Interviewer: What is the target, and where is the site?

Designer: It is a molecular chaperone from Lachnospiraceae, or possibly one domain of it. The site is a helical surface mixing hydrophobic and polar side chains. The structures and binding effects here are all computed, and experiments might show something different.

Interviewer: The target sequence is: MEDNRKEQVEALEALKDYNPKICKALNEIIPELKGEKKEDTQEYVDHIFRGVNWELQVINGTLSLLNEKEEQISKSKLNDIIAHINDAYVSKMDEKLAQVIEEELLPFAKALGGCVEKALA

The starting binder, a nanobody, is: EVQLVESGGGTVQPGGSLRLSCEVSGTDFNFQTLGWDRQAPGKQRELVATINLFGITKYADSVKGRFAISRDKDKNTVYLEMNNLKPEDTAVYYCDVETLKPGSFKGERSWGQGTQVTVSS

Predicted starting complex, target first:
């Protein structure tokens, strides 16, 4: 039989360790997108979203454990955040992307650490 | 189980165009990185293009500017638009999906049966 729970725990441990780096990067990129652009801003955006992509895949793959004690993370909210980022990213409008990051993605990422700790307790 | 059904392959002259389609089922389409690989006779399979949850794309250097990956979330379908085709593009093209299984942060790749693209002068 598969020990799916062990694998979910390992994934959440990795997510817990990684997430603070994402939160820091999101805080740094917001003002860059709002007009404090650097030569490497777009490269940084792409790097950040590779990390966020991984986090969201882990969350989706561990939802049963994350929500075992109580519902902490809504899949419909995850889908909404993904859709809004997608729309903003393909639009090439930096201000729109900054707004989605600041109002939706960053608050979600900040809350994620606590959700993971509660699931692992 | 994940199912991938490719279509749209065929024979074209150099400089021609083809559009490949891949219908994906058995997985949460919105949370996956989708892509196209190809394998020419006697060569290793190579990555051609990917598109992640956010619509961020990557391309092999050999196809940049000529190929475009896209998706339609309502149809659970990923596309590869191939333009200015060259004889070296002749290969079997495979749609792929990389997923994180519940409880695992390692990816698992699934492929379809493939569709033949032949570019002959």
């Amino acid at each position: 039989m598969e020990d799916n729970r062990k694998e979910q725990v390992e994934a959440l441990e990795a997510l817990k360790d990684y997430n603070p780096k994402i939160c820091k990067a999101l805080n740094e990129i917001i003002p860059e997108l709002k007009g404090e652009k650097k030569e490497d801003t777009q490269e940084y955006v792409d790097h950040i979203f590779r990390g966020v992509n991984w986090e969201l895949q882990v969350i989706n793959g561990t939802l049963s454990l994350l929500n075992e004690k109580e519902e902490q993370i809504s899949k419909s909210k995850l889908n909404d955040i993904i859709a809004h980022i997608n729309d903003a990213y393909v639009s090439k409008m930096d201000e729109k992307l900054a707004q989605v990051i600041e109002e939706e993605l960053l608050p979600f990422a900040k809350a994620l650490g606590g959700c993971v700790e509660k699931a692992l307790a | 189980e994940v199912q991938l059904v490719e279509s749209g392959g065929g024979t074209v002259q150099p400089g021609g165009s083809l559009r490949l389609s891949c219908e994906v089922s058995g997985t949460d389409f919105n949370f996956q990185t989708l892509g196209w690989d190809r394998q020419a006779p006697g060569k290793q399979r190579e990555l051609v293009a990917t598109i992640n949850l956010f619509g961020i794309t990557k391309y092999a250097d050999s196809v940049k500017g000529r190929f475009a990956i896209s998706r339609d979330k309502d149809k659970n379908t990923v596309y590869l638009e191939m333009n200015n085709l060259k004889p070296e593009d002749t290969a079997v093209y495979y749609c792929d999906v990389e997923t994180l299984k519940p409880g695992s942060f390692k990816g698992e790749r699934s492929w379809g049966q493939g569709t033949q693209v032949t570019v002959s002068s």

How do they meet?

Designer: Numbering runs sequentially along each chain, without an antibody scheme. In the binder's first loop, CDR1, Asp28 forms a salt bridge with target Lys75, and Phe31 lies against target Leu78 and Ile82. In CDR2, Leu53, Phe54 and Ile56 cover a patch including target Phe49, Leu56 and Tyr89. CDR3 reaches target Ala11, Trp54, Gln57 and Gly61.

Interviewer: The first trial changes the binder's isoleucine 56 to valine and glycine 107 to glutamine. Gain, loss or neutral for binding?

Designer: A large predicted gain, and both mutations are kept. Val56 retains target Phe49 and Tyr89 and adds Asp46, while Gln107 grazes target Trp54, where glycine had no steady contact. Binder Gln32 also gains a hydrogen bond to target Gln57. Neither mutation can be credited alone.

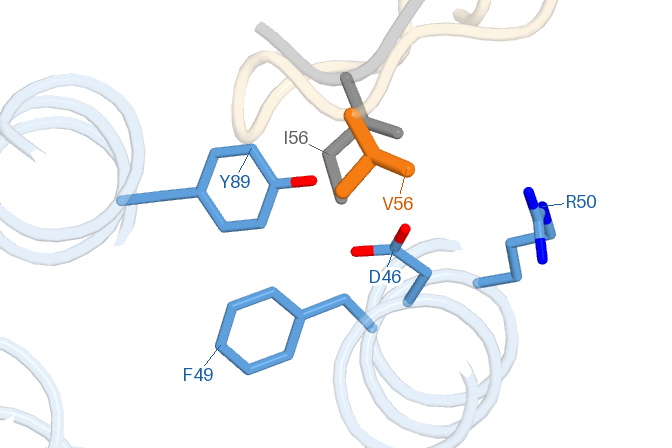
Isoleucine 56 to valine, with the old side chain gray, the new one orange, and target Asp46, Phe49, Arg50 and Tyr89 blue. Only one of the repeated predictions is pictured each time, with dashes for its possible hydrogen bonds; the description keeps to bonds found in a majority of the models.

Interviewer: Phenylalanine 105 to tyrosine: any binding penalty or bonus?

Designer: A predicted bonus, so it stays. Phenylalanine touched target Glu7, Gln8, Ala11, Gly61 and Thr62. Tyrosine settles against target Glu10, Ala11, Ala14 and Trp54, with a backbone-involving hydrogen bond to Trp54. Its hydroxyl may favor this placement. Binder Gln107 now also rests on target Trp54 and bonds to Gln57.

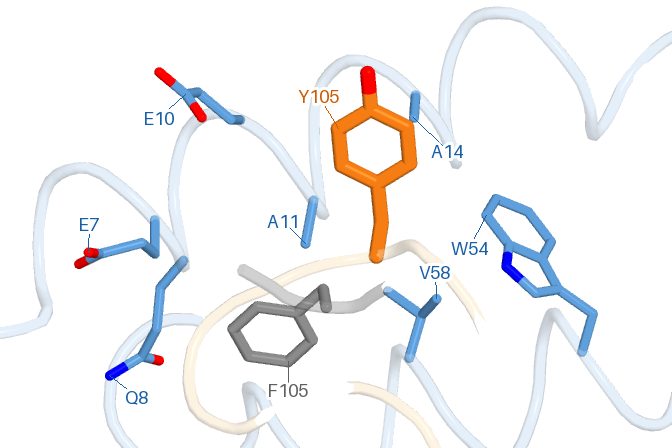
Phenylalanine 105 to tyrosine, with target Glu7, Gln8, Glu10, Ala11, Ala14 and Trp54.

Interviewer: Take aspartate 28 to asparagine, asparagine 30 to glutamine and tyrosine 105 to methionine. Is that better, worse or the same as the best design so far?

Designer: Far worse in the prediction, so none is kept. Neutral Asn28 loses the salt bridge to target Lys75 and a hydrogen bond to Asn60. Met105 keeps the target's two alanines but loses Glu10 and Trp54. Gln30 gains a hydrogen bond to target Asn79, apparently too little compensation, though the individual effects can't be separated.

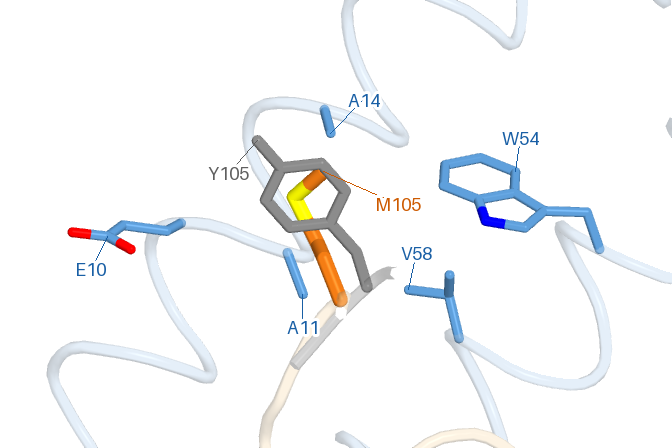
Tyrosine 105 to methionine, with target Glu10, Ala11, Ala14, Trp54 and Val58.

Interviewer: Would leucine 100 to methionine bind better or worse?

Designer: Much worse, as modelled, and leucine remains. Both CDR3 side chains touch target Gln57 and Val58, so the contacts don't explain it. Perhaps a longer, more flexible chain fits less well than a branched one.

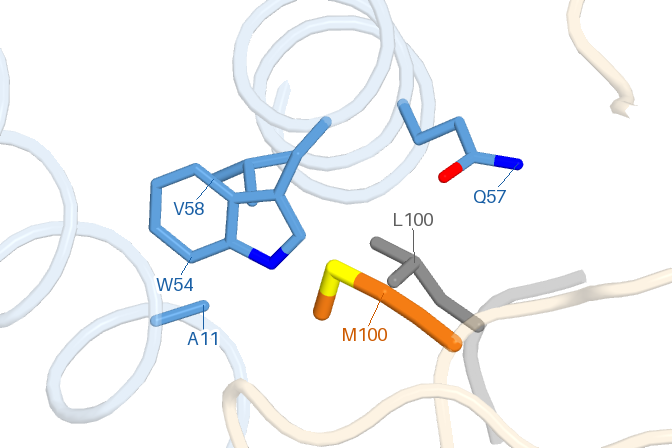
Leucine 100 to methionine, with target Ala11, Trp54, Gln57 and Val58.

Interviewer: Rank phenylalanine 31 to tyrosine against the best design so far. Which binds more strongly?

Designer: Neither; they are predicted to be about equivalent, so the mutation isn't adopted. Both rings lie against target Leu56, Asn60, Lys75 and Ile82. Tyrosine adds a hydrogen bond to target Asn79 and a backbone one to Asn53, but loses Leu78. New hydrogen bonds replace bonds to water, which may limit their benefit.

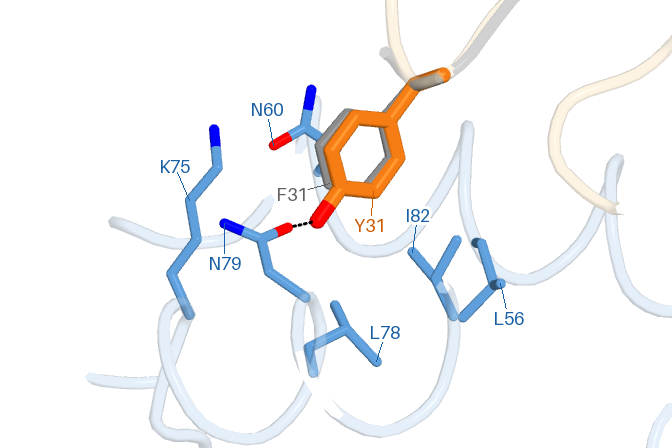
Phenylalanine 31 to tyrosine, with target Leu56, Asn60, Lys75, Leu78, Asn79 and Ile82.

Interviewer: How would you label phenylalanine 31 to arginine: gain, loss or neutral?

Designer: A large predicted loss, and it is dropped. The variant can't be placed reliably, so its contacts are unknown. Plausibly, a positive charge is a poor substitute for a ring beside target Leu56, Ile82 and the positive Lys75.

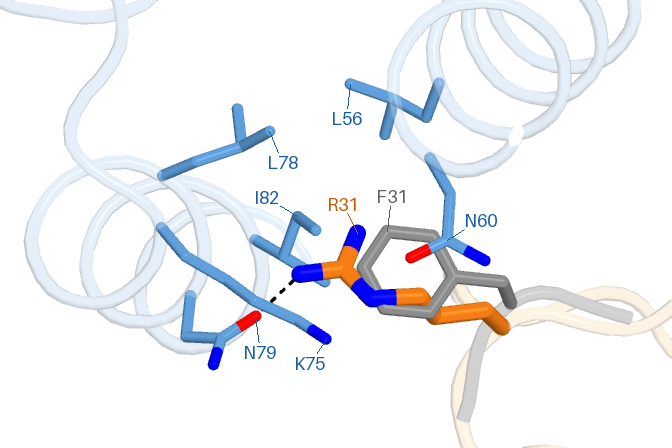
Phenylalanine 31 to arginine, with target Leu56, Asn60, Lys75, Leu78, Asn79 and Ile82.

Interviewer: Does aspartate 28 to arginine bring a penalty or a bonus?

Designer: A heavy computed penalty, so aspartate stays. Again the binding geometry is uncertain. Aspartate paired with target Lys75 and bonded to Asn60, and reversing its charge probably turns attraction to that lysine into repulsion.

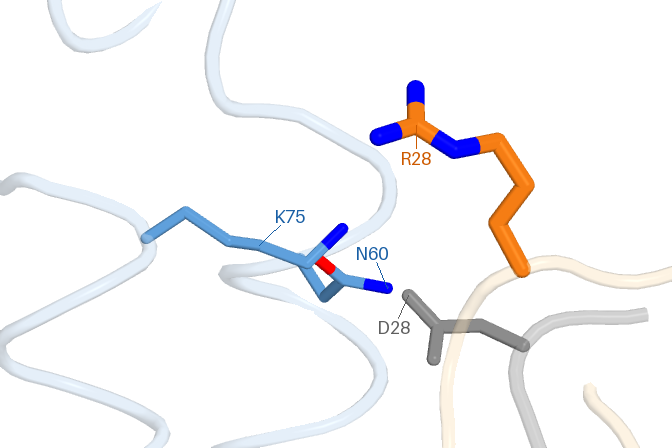
Aspartate 28 to arginine, with the variant laid onto the earlier design's pose beside target Asn60 and Lys75.

Interviewer: Is phenylalanine 54 to glutamine better, worse or the same?

Designer: Predicted binding is far worse, and it is discarded. The ring nestled among target Phe49, Val52, Leu56, Ile82 and Ile85. Of those, glutamine keeps only Phe49, although it reaches target Tyr89 and hydrogen bonds to Asn53 and Asn86. Polar bonds seem unable to repay the lost hydrophobic burial.

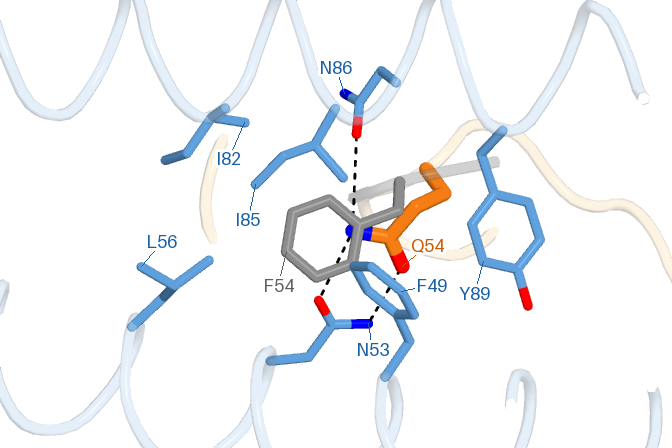
Phenylalanine 54 to glutamine, with target Phe49, Asn53, Leu56, Ile82, Ile85, Asn86 and Tyr89.

Interviewer: Would phenylalanine 31 to tyrosine, threonine 33 to valine and leucine 100 to valine together bind better or worse?

Designer: Better, by prediction, and all three carry forward. Tyr31 again bonds to target Asn79. Val33 gives up threonine's hydrogen bond to target Asn53, and Val100 keeps target Gln57 but leaves Val58. Binder Gly103 gains a backbone bond to target Gly61, while Tyr105 and Gln107 lose some contact. Since Tyr31 alone was neutral, the valines or the combination probably matter, but the contacts don't settle how.

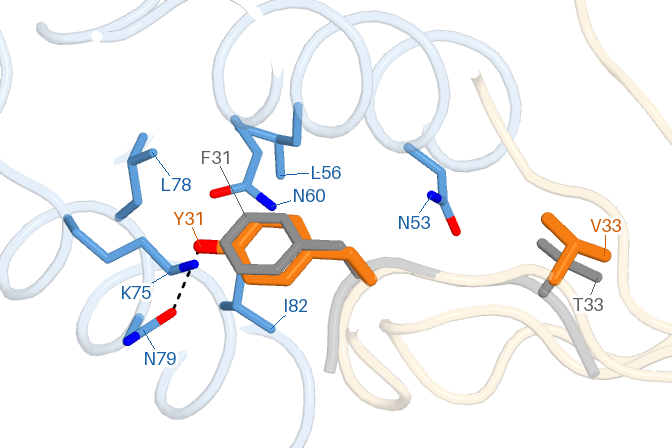
Phenylalanine 31 to tyrosine and threonine 33 to valine, with target Asn53, Leu56, Asn60, Lys75, Asn79 and Ile82.

Interviewer: Which binds more strongly, threonine 99 to serine or the best design so far?

Designer: They look equivalent in the prediction, so threonine stays. Either CDR3 residue only brushes target Gln57, which suggests that the methyl group serine lacks does little here.

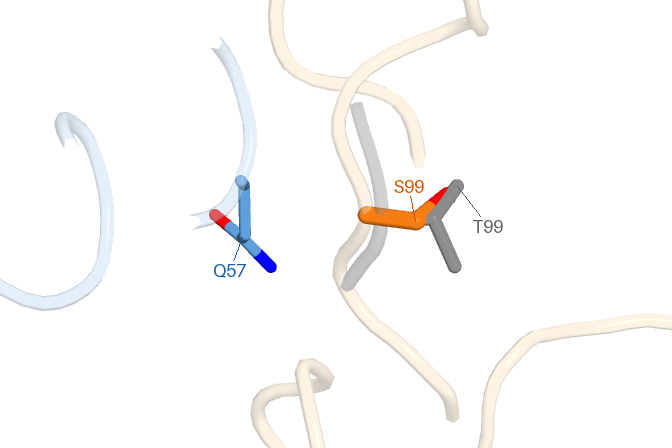
Threonine 99 to serine, with target Gln57.

Interviewer: Lysine 58 to asparagine: gain, loss or neutral?

Designer: Neutral, as computed, and it isn't kept. Both side chains, in CDR2, make only glancing contact with target Arg50. Removing a positive charge near arginine can help, but these two may interact too little for it to matter.

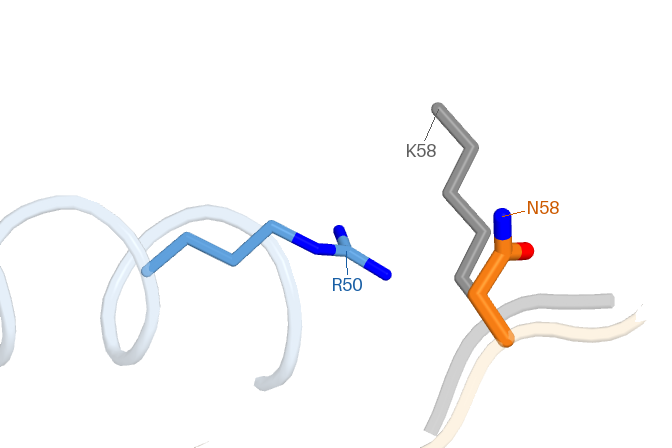
Lysine 58 to asparagine, with target Arg50.

Interviewer: For arginine 109 to histidine, any penalty or bonus?

Designer: A predicted bonus, and it joins the best design so far. Neither residue has a lasting target contact, so the interface offers no direct explanation. An effect on CDR3's shape or charge is possible.

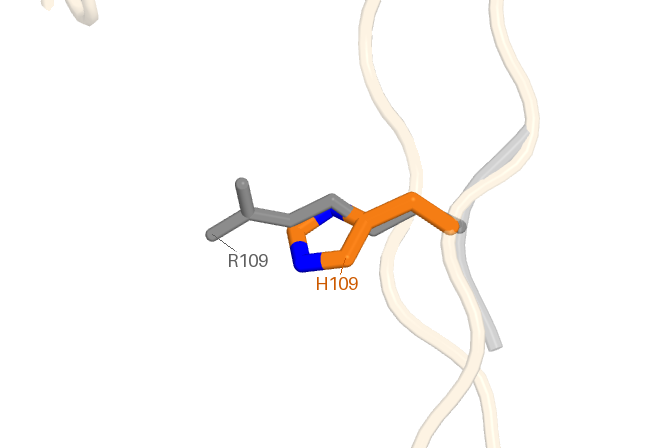
Arginine 109 to histidine, with no target residue close enough to be drawn.

Interviewer: Can you tell me whether glycine 103 to glutamate is better, worse or the same?

Designer: Far worse for modelled binding, so glycine remains. Its backbone bonded to the backbones of target Gln8 and Gly61. Glutamate loses those bonds and lies against target Glu7, and binder Gln107 leaves target Trp54. Added bulk and like charges may both prevent the loop's close approach.

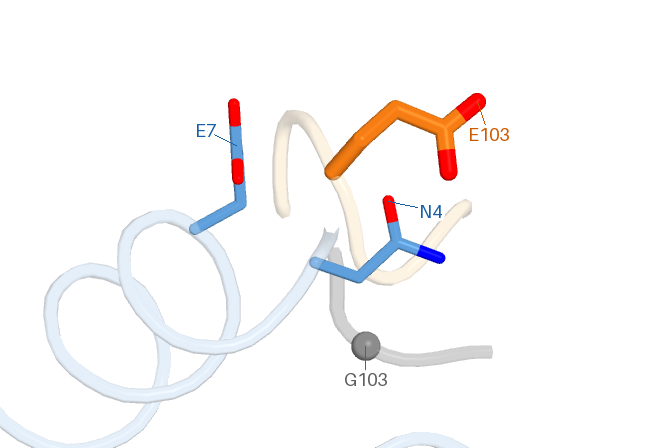
Glycine 103 to glutamate, with the old binder laid onto the new pose beside target Asn4 and Glu7.

Interviewer: Would tyrosine 31 to serine with glycine 55 to isoleucine bind better or worse?

Designer: Much worse, the prediction says, and both are dropped. Ser31 keeps only a backbone bond to target Asn53, losing all the ring's packing, and binder Asp28 loses target Asn60 and Lys75. Ile55, like glycine, only skims target Tyr89. The missing ring is a plausible cause, but this trial doesn't isolate it.

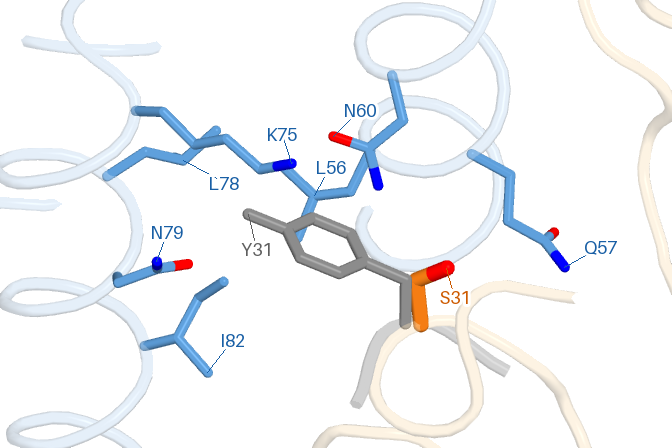
Tyrosine 31 to serine, with target Leu56, Gln57, Asn60, Lys75, Leu78, Asn79 and Ile82.

Interviewer: How does glycine 55 to proline rank against the best design so far?

Designer: About level in predicted binding, so glycine stays. Glycine lightly touched target Asn86 and Tyr89, whereas proline rests on Val90. Binder Phe54 gains target Asn53 but loses Ile82 and a backbone bond to Asn86. These changes may cancel.

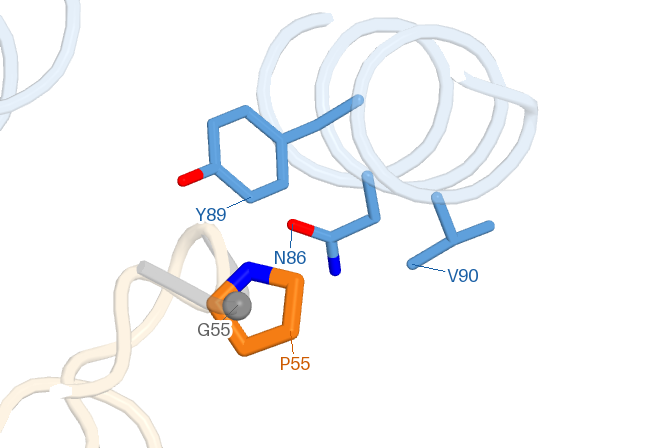
Glycine 55 to proline, with target Asn86, Tyr89 and Val90.

Interviewer: Label leucine 53 to phenylalanine, proline 102 to glycine and glycine 103 to aspartate together: gain, loss or neutral?

Designer: A large predicted loss, and none is kept. Phe53 retains leucine's neighbors and adds target Gln57, but loses the backbone bond to Asn53. Gly102, like proline, makes only faint contact. Asp103 loses the backbone bonds to target Gln8 and Gly61 and sits near the like-charged Glu7. That echoes glutamate at this position, though any of the three mutations could contribute.

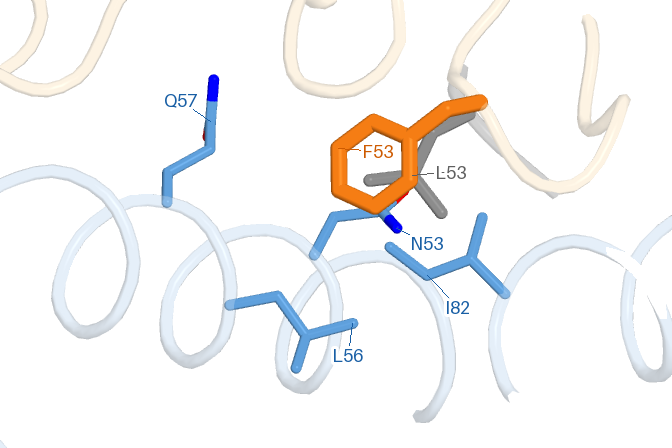
Leucine 53 to phenylalanine, with target Asn53, Leu56, Gln57 and Ile82.

Interviewer: Which design is best overall?

Designer: The one carrying Tyr31, Val33, Val56, Val100, Tyr105, Gln107 and His109. It is predicted to bind far better than the start, with a confidently modelled interface.

Its sequence is: EVQLVESGGGTVQPGGSLRLSCEVSGTDFNYQVLGWDRQAPGKQRELVATINLFGVTKYADSVKGRFAISRDKDKNTVYLEMNNLKPEDTAVYYCDVETVKPGSYKQEHSWGQGTQVTVSS

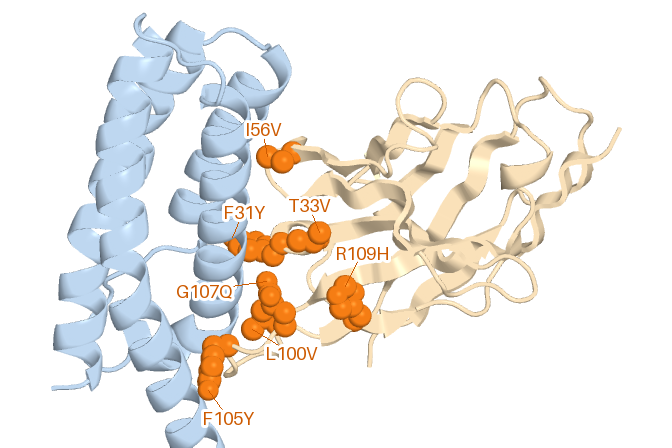
The whole final complex, with the target pale blue, the binder pale orange and the side chains that differ from the start as orange spheres.

Interviewer: What does this target want from a binder?

Designer: The predictions favor aromatic rings at three binder positions: phenylalanine or tyrosine at 31 against target Leu56 and Ile82, phenylalanine at 54 in the hydrophobic patch around target Val52 and Ile85, and tyrosine at 105 beside target Ala11 and Trp54. They also favor aspartate at 28 for target Lys75, and glycine at 103 for backbone pairing.

Valines at binder positions 33, 56 and 100 and glutamine at 107 are supported only in combinations, and histidine at 109 helps for unclear reasons. Binder positions 55, 58 and 99 tolerate the single mutations tried. The predictions argue against arginine at 28 or 31, methionine at 100, acidic side chains near target Glu7, and trading a buried ring for a polar side chain, even one that adds hydrogen bonds.